A surface that mixes apolar side chains, charged groups and exposed strand backbone poses a chemical problem: a binder must cover the greasy parts without leaving buried polar groups unpartnered. Here the surface belongs to an unannotated protein from Actinomycetota, possibly a single domain of it, and the binder is a nanobody. All structures and binding outcomes are computed, not measured.

Target: MGQTAGMDRSNPSLGCTYFNQLSYRYVAGDADAILELDVTDDLRGPNGGVHAGITSVLADVAGAMAIAARTERGGATSSVSVHCLAPAKVGPLRATANMLRASKNSAIADVQVTDVGNDGRLVAVAHITCGLFAAS

Starting nanobody: QVQLQESGGGLVQPGGSLRLSCAASGSPFIFDFMGWYRQDPGKGRELVALIDIGGRANYAGSVKGRFTISRDNAKNTVYLEMSSLKPEDTAVYYCNALRFPTPSIFGAFWGQGTQVTVSS

Predicted complex (target, then binder):
Amino acid sequence: MGQTAGMDRSNPSLGCTYFNQLSYRYVAGDADAILELDVTDDLRGPNGGVHAGITSVLADVAGAMAIAARTERGGATSSVSVHCLAPAKVGPLRATANMLRASKNSAIADVQVTDVGNDGRLVAVAHITCGLFAAS
Amino acid sequence: QVQLQESGGGLVQPGGSLRLSCAASGSPFIFDFMGWYRQDPGKGRELVALIDIGGRANYAGSVKGRFTISRDNAKNTVYLEMSSLKPEDTAVYYCNALRFPTPSIFGAFWGQGTQVTVSS
């Protein structure tokens, strides 16, 4: 247990993660996890594309959800490897995640990020490695 | 210690309805996602429905229009209203809850499962 007792997640100003303040949603589909993120102007860098850091956080969460679905365990990210292939400009961004392999206490997921509003253009690929907590 | 307990499974005829409930205990926090998976013997678990903290639901295509997921954050409970049930819906249904205290840390919690059998 790594949380402060009594934390109220219904109020995002009380130490909730900033990722829960992004306009993301889960999408059901043919992958271990699919997340979408709406692109708003505050996510853009000077060139108009979404900051690579935002794409990376989306991939991290999507990869973790895929690993959680397949291993039925919680965990912590140990590595985020992201290759940005094209500018992410229109949105929503769709992160499609599948677990590639799990070992006793670690797992790795593949995540592909597409720009749905730009004909599904592939904008990033990522690998997310997590250390796994003991089963609950 | 977080524990999830499902209830409401059973035997029902095709076209019938069931309501599954899953109550979480021992949790000082509200989960980011709660949902239901189902499993046939010898196969992996299939996502049925998932609902986020704000109540936004997503469904597998095979159940869309027939099943409704909802949650009561005050009771830390998730529900699955199943209608127009088919023999293909026969499975063990597992309650699932996910917690992301940060984007890089996640908790995953599961119930013990409840059997739903749809047969004439």

Each step mutates the template, the best design so far. Mutated residues are always the nanobody's, and the partners they touch are the target's. Numbering is sequential along each chain.

## Step 1: Pro101 and Ser104

The pair p.Pro101Gly/p.Ser104Thr alters CDR3, the third binding loop. Pro101 grazes Arg9, while Ser104 hydrogen-bonds to Asp60 and pairs backbones with Thr77. The variant is a far poorer predicted binder and is discarded. It cannot be placed reliably on the target. Glycine may loosen the loop, or threonine's methyl group may crowd it.

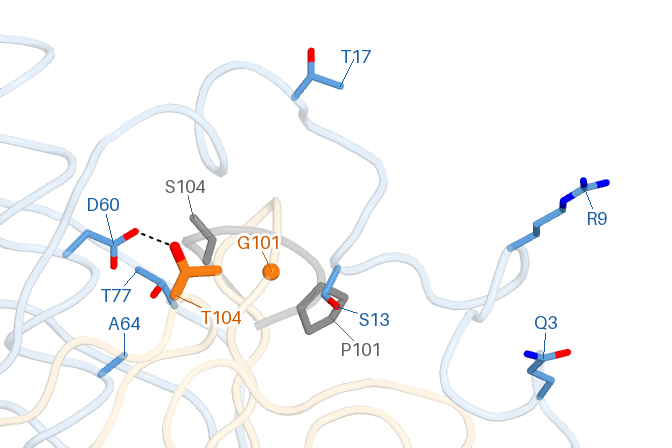
Close-up of p.Pro101Gly/p.Ser104Thr, with old side chains gray, new ones orange, and target residues including Arg9, Asp60 and Thr77 blue. Only one of the repeated predictions is pictured each time, with dashes for its possible hydrogen bonds; some don't hold up in repeat predictions, and the text doesn't count them.

## Step 2: Phe29

In CDR1, p.Phe29Ala removes a ring with no steady partner. Predicted binding is about the same, and the template stays. Some packing lapses elsewhere, on target Tyr24, Arg25 and Val57, but the ring appears dispensable.

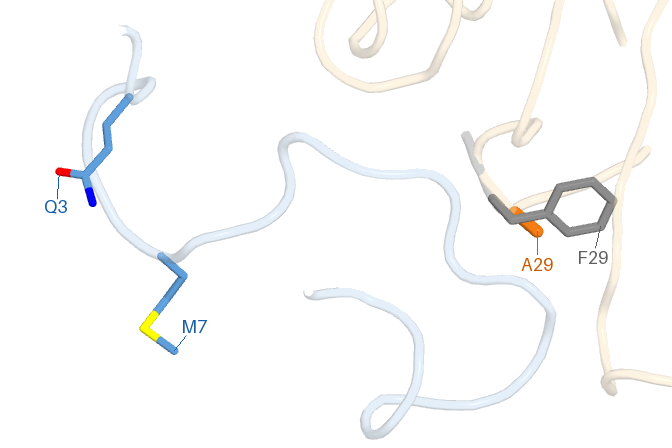
The mutation p.Phe29Ala, with target Gln3 and Met7.

## Step 3: Arg99 and Ala108

In CDR3, p.Arg99Tyr/p.Ala108Leu replaces an arginine close to the like-charged Arg9 and an alanine resting on Arg73. The result is a better predicted binder and becomes the template. Tyr99 only brushes Ser13, while Leu108 reaches Ala68, Glu72 and Arg73. Relief of repulsion, broader packing or both could account for the gain.

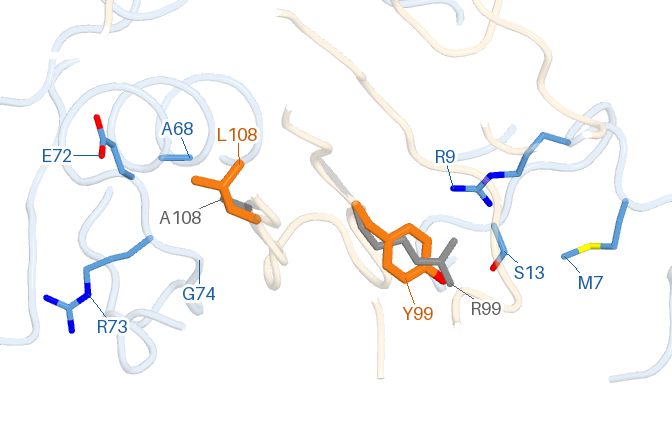
The pair p.Arg99Tyr/p.Ala108Leu, with target Arg9, Ser13, Ala68, Glu72 and Arg73.

## Step 4: Phe33 and Pro101

Next comes p.Phe33Val/p.Pro101Gln. Phe33, in CDR1, lies against Tyr24, Tyr26 and Met65, and Pro101 skims Leu14, Gly15 and Cys16. This makes a poorer predicted binder, which is set aside. Val33 retains only Tyr26, and Gln101 remains peripheral. Lost aromatic packing is a plausible cause, although the proline changes too.

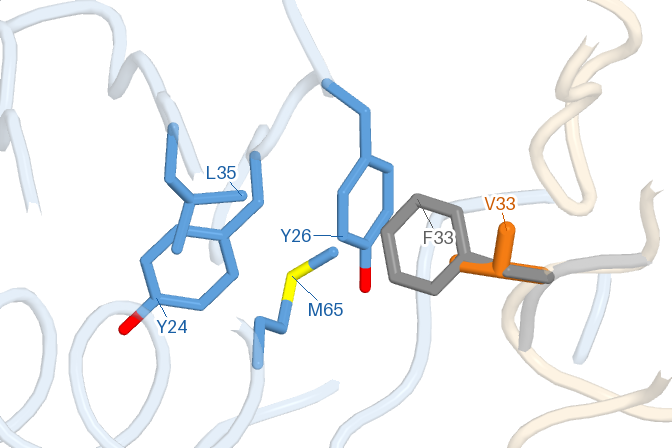
The mutation p.Phe33Val, with target Tyr24, Tyr26 and Met65.

## Step 5: Pro103 and Leu108

The CDR3 mutations p.Pro103Asp/p.Leu108Arg replace a proline against Phe19 and Val57 and a leucine against Ala68, Glu72 and Arg73. A far poorer predicted binder results, and the template stands. No dependable complex emerges. Aspartate may be costly to bury among apolar groups, and arginine may be repelled by target Arg73.

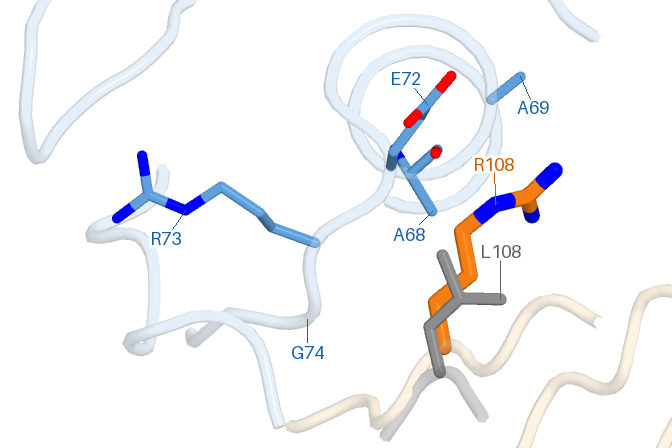
The mutation p.Leu108Arg, with target Ala68, Glu72 and Arg73.

## Step 6: Ser104 and Phe106

With p.Ser104Glu/p.Phe106Thr, the serine bonded to Asp60 changes alongside a CDR3 ring. Phe106 nestles among Ala64, Ala68, Gly74, Gly75 and Cys130, and pairs backbones with Gly75. The variant is rejected as a far poorer predicted binder. Its placement is uncertain, but glutamate could repel target Asp60, and threonine offers little apolar surface.

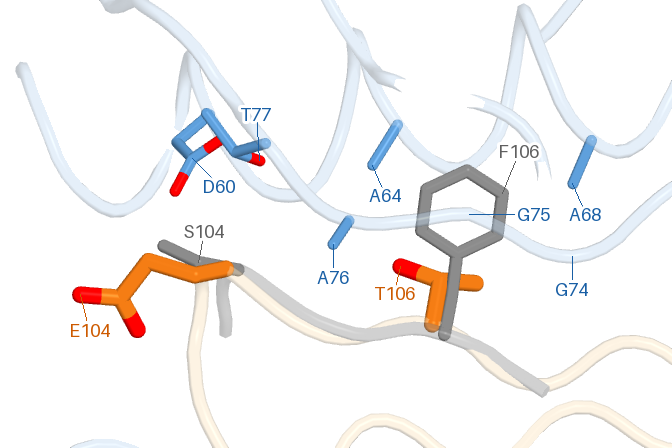
The pair p.Ser104Glu/p.Phe106Thr, with target Asp60, Ala64, Gly75 and Thr77.

## Step 7: Phe100 and Phe106

The pair p.Phe100Gln/p.Phe106Lys replaces that same ring and another in CDR3, which covers Val61, Ala64 and Met65. This too is a far poorer predicted binder and is dropped. There is no trustworthy pose to inspect. Polar side chains probably suit this apolar helix face badly, though neither mutation is tested alone.

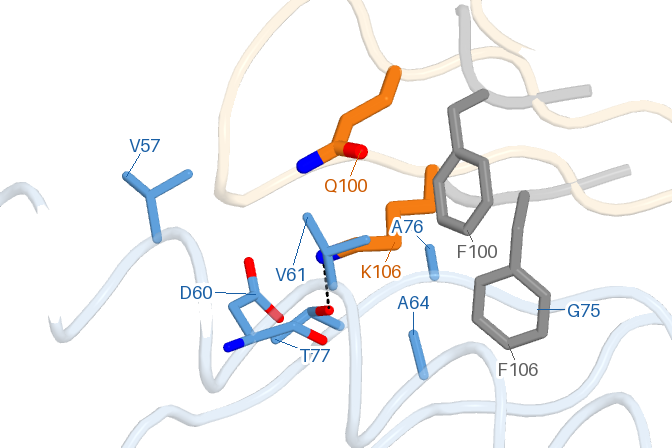
The pair p.Phe100Gln/p.Phe106Lys, with target Val61, Ala64 and Gly75.

## Step 8: Ile53 and Gly54

In CDR2, p.Ile53Asp/p.Gly54Arg changes an isoleucine that grazes Pro12 and a glycine with no regular contact. The variant is a better predicted binder, and both mutations are carried forward. Asp53 lightly touches Arg9, and Arg54 hydrogen-bonds to Ser23. Either the complementary charge or the new bond might help.

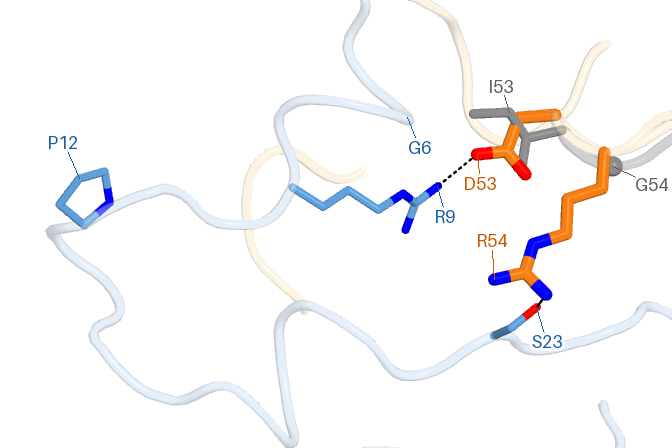
The pair p.Ile53Asp/p.Gly54Arg, with target Arg9, Pro12 and Ser23.

## Step 9: Gly107

The mutation p.Gly107Leu adds a side chain at a CDR3 position lacking any steady partner. It yields a better predicted binder, the new template. Leu107 rests on Phe133, and the nanobody shifts on the target. The gain belongs to this mutation and may reflect added hydrophobic burial, the adjusted fit or both.

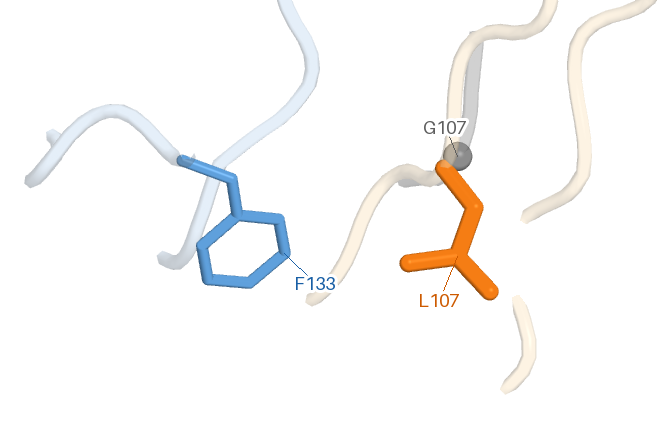
The mutation p.Gly107Leu, with target Phe133.

## Step 10: Phe33 and Phe106

Before p.Phe33Leu/p.Phe106Tyr, Phe33 touches Tyr26 and Met65, and the pocket around Phe106 now includes Ile67. The pair gives a far poorer predicted binder and is not kept. Leu33 loses Met65. Tyr106 gains a hydrogen bond to the Arg73 backbone but gives up Ile67 and Cys130, suggesting that its hydroxyl keeps the ring from seating fully. Either mutation could be responsible.

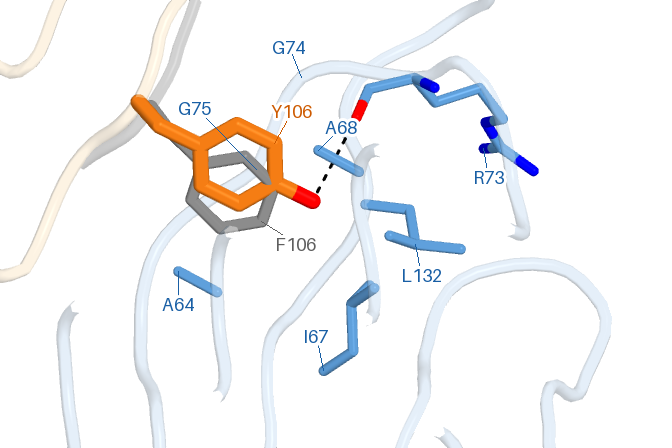
The mutation p.Phe106Tyr, with target Ala64, Ile67, Arg73 and Gly75.

## Step 11: Arg54

With p.Arg54Ser, the side chain bonded to Ser23 is shortened. The variant is a comparable predicted binder, so the template remains. Ser54 finds no steady partner, and nanobody Arg56 loses its bond to the target Tyr24 backbone. Neither bond seems to contribute much.

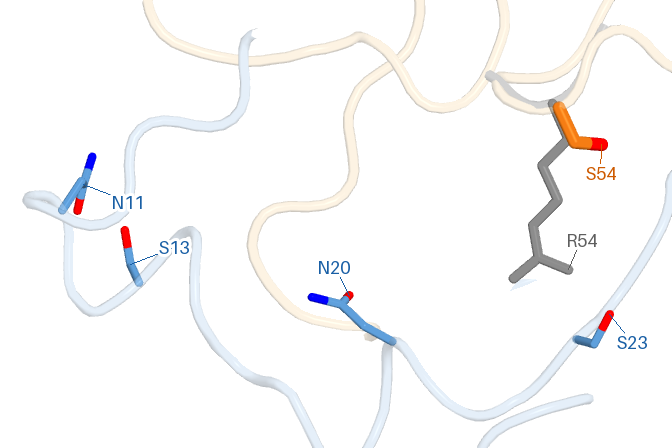
The mutation p.Arg54Ser, with target Asn20 and Ser23.

## Step 12: Phe33

Now p.Phe33Val alone removes the ring from Tyr26 and Met65. The outcome is a far poorer predicted binder, and phenylalanine stays. Val33 merely brushes Met65. With the mutation isolated, the suspicion from step 4 gains support: valine seems too short to span these target residues.

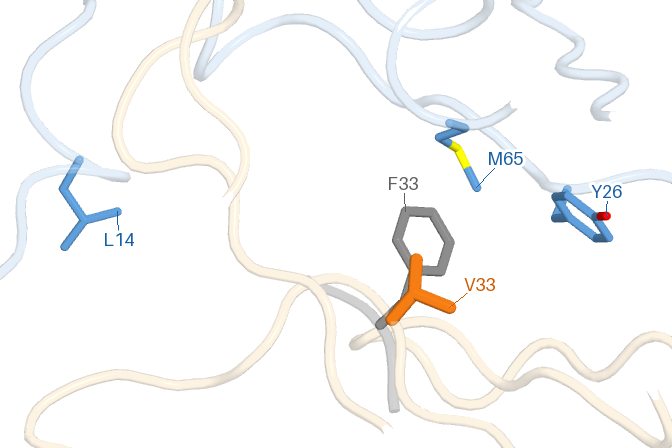
The mutation p.Phe33Val, with target Leu14, Tyr26 and Met65.

## Step 13: Arg54

The mutation p.Arg54Gln gives the partner of target Ser23 a neutral amide. Predicted binding is essentially unchanged, as is the choice of template. Gln54 makes no lasting contact. Nanobody Asp32 and Asp53 form salt bridges with target Arg9, without evident net benefit.

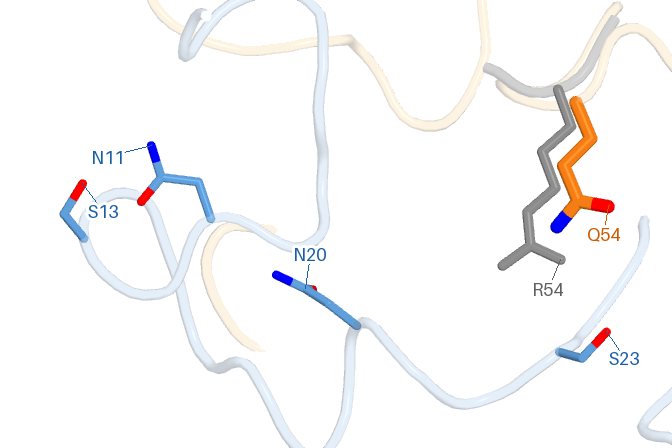
The mutation p.Arg54Gln, with target Asn20 and Ser23.

## Step 14: Phe100 and Ser104

The pair p.Phe100Lys/p.Ser104Leu replaces the ring on Val61, Ala64 and Met65 and the serine bonded to Asp60 and Thr77. It produces a far poorer predicted binder and is discarded. Lys100 only skims Leu14 and Val61. Leu104 leans on Thr77 and keeps the backbone bond, but loses Asp60. Nanobody Leu98, Pro103 and Trp110 also lose contacts, suggesting that one or both mutations unsettle the loop.

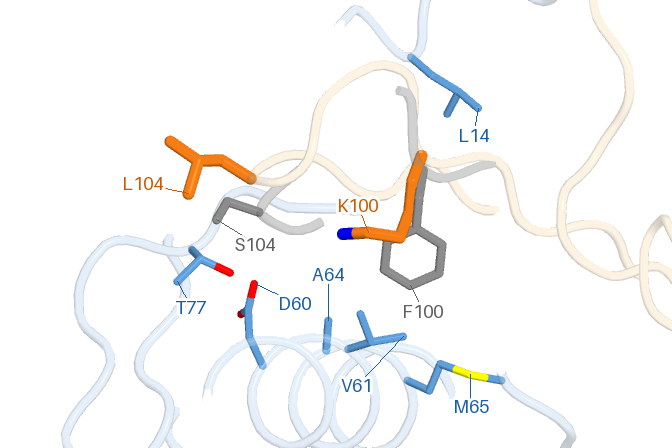
The pair p.Phe100Lys/p.Ser104Leu, with target Asp60, Val61, Met65 and Thr77.

## Step 15: Pro103 and Phe106

In p.Pro103Tyr/p.Phe106Leu, the proline now against Cys16 and Val57 changes along with the ring between the target's helix and strands. The variant is a similar predicted binder and does not replace the template. Tyr103 covers Phe19, Val57 and Val61 and hydrogen-bonds to the Phe19 backbone. Leu106 keeps only Ala64 and the Gly75 backbone bond. Gains at 103 may offset losses at 106, or an apolar leucine may simply suffice.

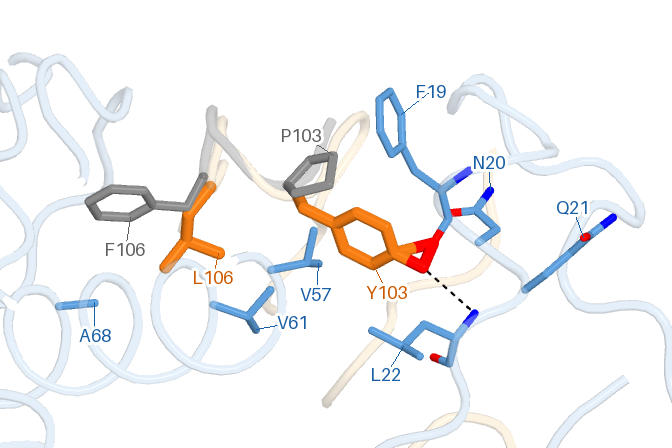
The pair p.Pro103Tyr/p.Phe106Leu, with target Phe19, Val57, Val61 and Ala68.

## Step 16: Arg54

With p.Arg54Leu, an apolar side chain replaces the hydrogen-bond partner of Ser23. Predicted binding holds about level, and the template is retained. Leu54 just grazes Ser23. Since serine, glutamine and leucine all serve here, the gain in step 8 probably comes from Asp53 or from replacing glycine at all.

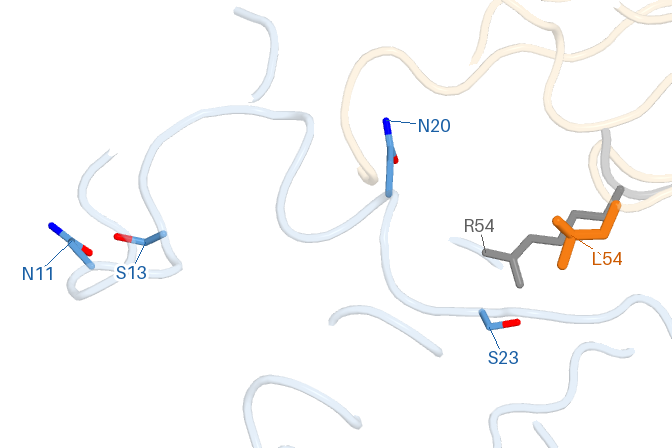
The mutation p.Arg54Leu, with target Asn20 and Ser23.

## What the target asks of a binder

The best design is the template from step 9, a far better predicted binder than the start, with a confidently modelled interface. It carries p.Ile53Asp/p.Gly54Arg/p.Arg99Tyr/p.Gly107Leu/p.Ala108Leu.

Final nanobody: QVQLQESGGGLVQPGGSLRLSCAASGSPFIFDFMGWYRQDPGKGRELVALIDDRGRANYAGSVKGRFTISRDNAKNTVYLEMSSLKPEDTAVYYCNALYFPTPSIFLLFWGQGTQVTVSS

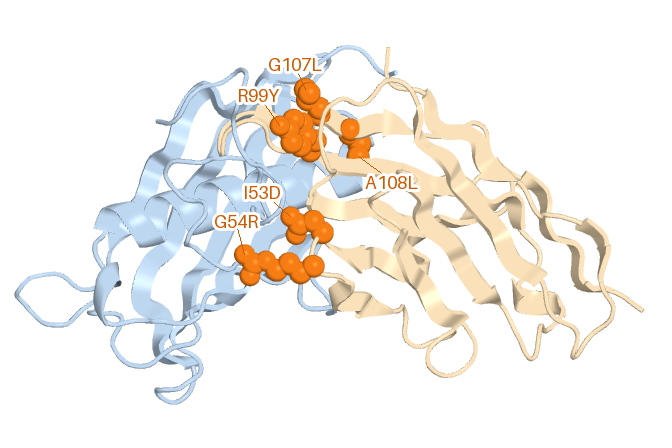
The final complex, with the target pale blue, the nanobody pale orange, and side chains that differ from the start as orange spheres.

The predictions favor a broad apolar contact. The clearest cases are nanobody Phe33, spanning target Tyr26 and Met65, and Leu107, resting on target Phe133. Paired mutations, which are weaker evidence, support Phe100 on the helix, a sizeable apolar residue at 106, Leu108 beside target Glu72 and Arg73, and proline or perhaps tyrosine at 103.

Among polar features, they favor a small hydrogen-bonding serine at 104 facing target Asp60, with CDR3 backbone bonds to target Gly75 and Thr77. Near target Arg9, a neutral residue at 99 and an acidic one at 53 appear helpful, whereas positions 29 and 54 tolerate the replacements tried. They argue against shrinking Phe33 and, less directly, against enlarging Ser104, placing charge at 103 or 108, or putting polar groups at 100 or 106.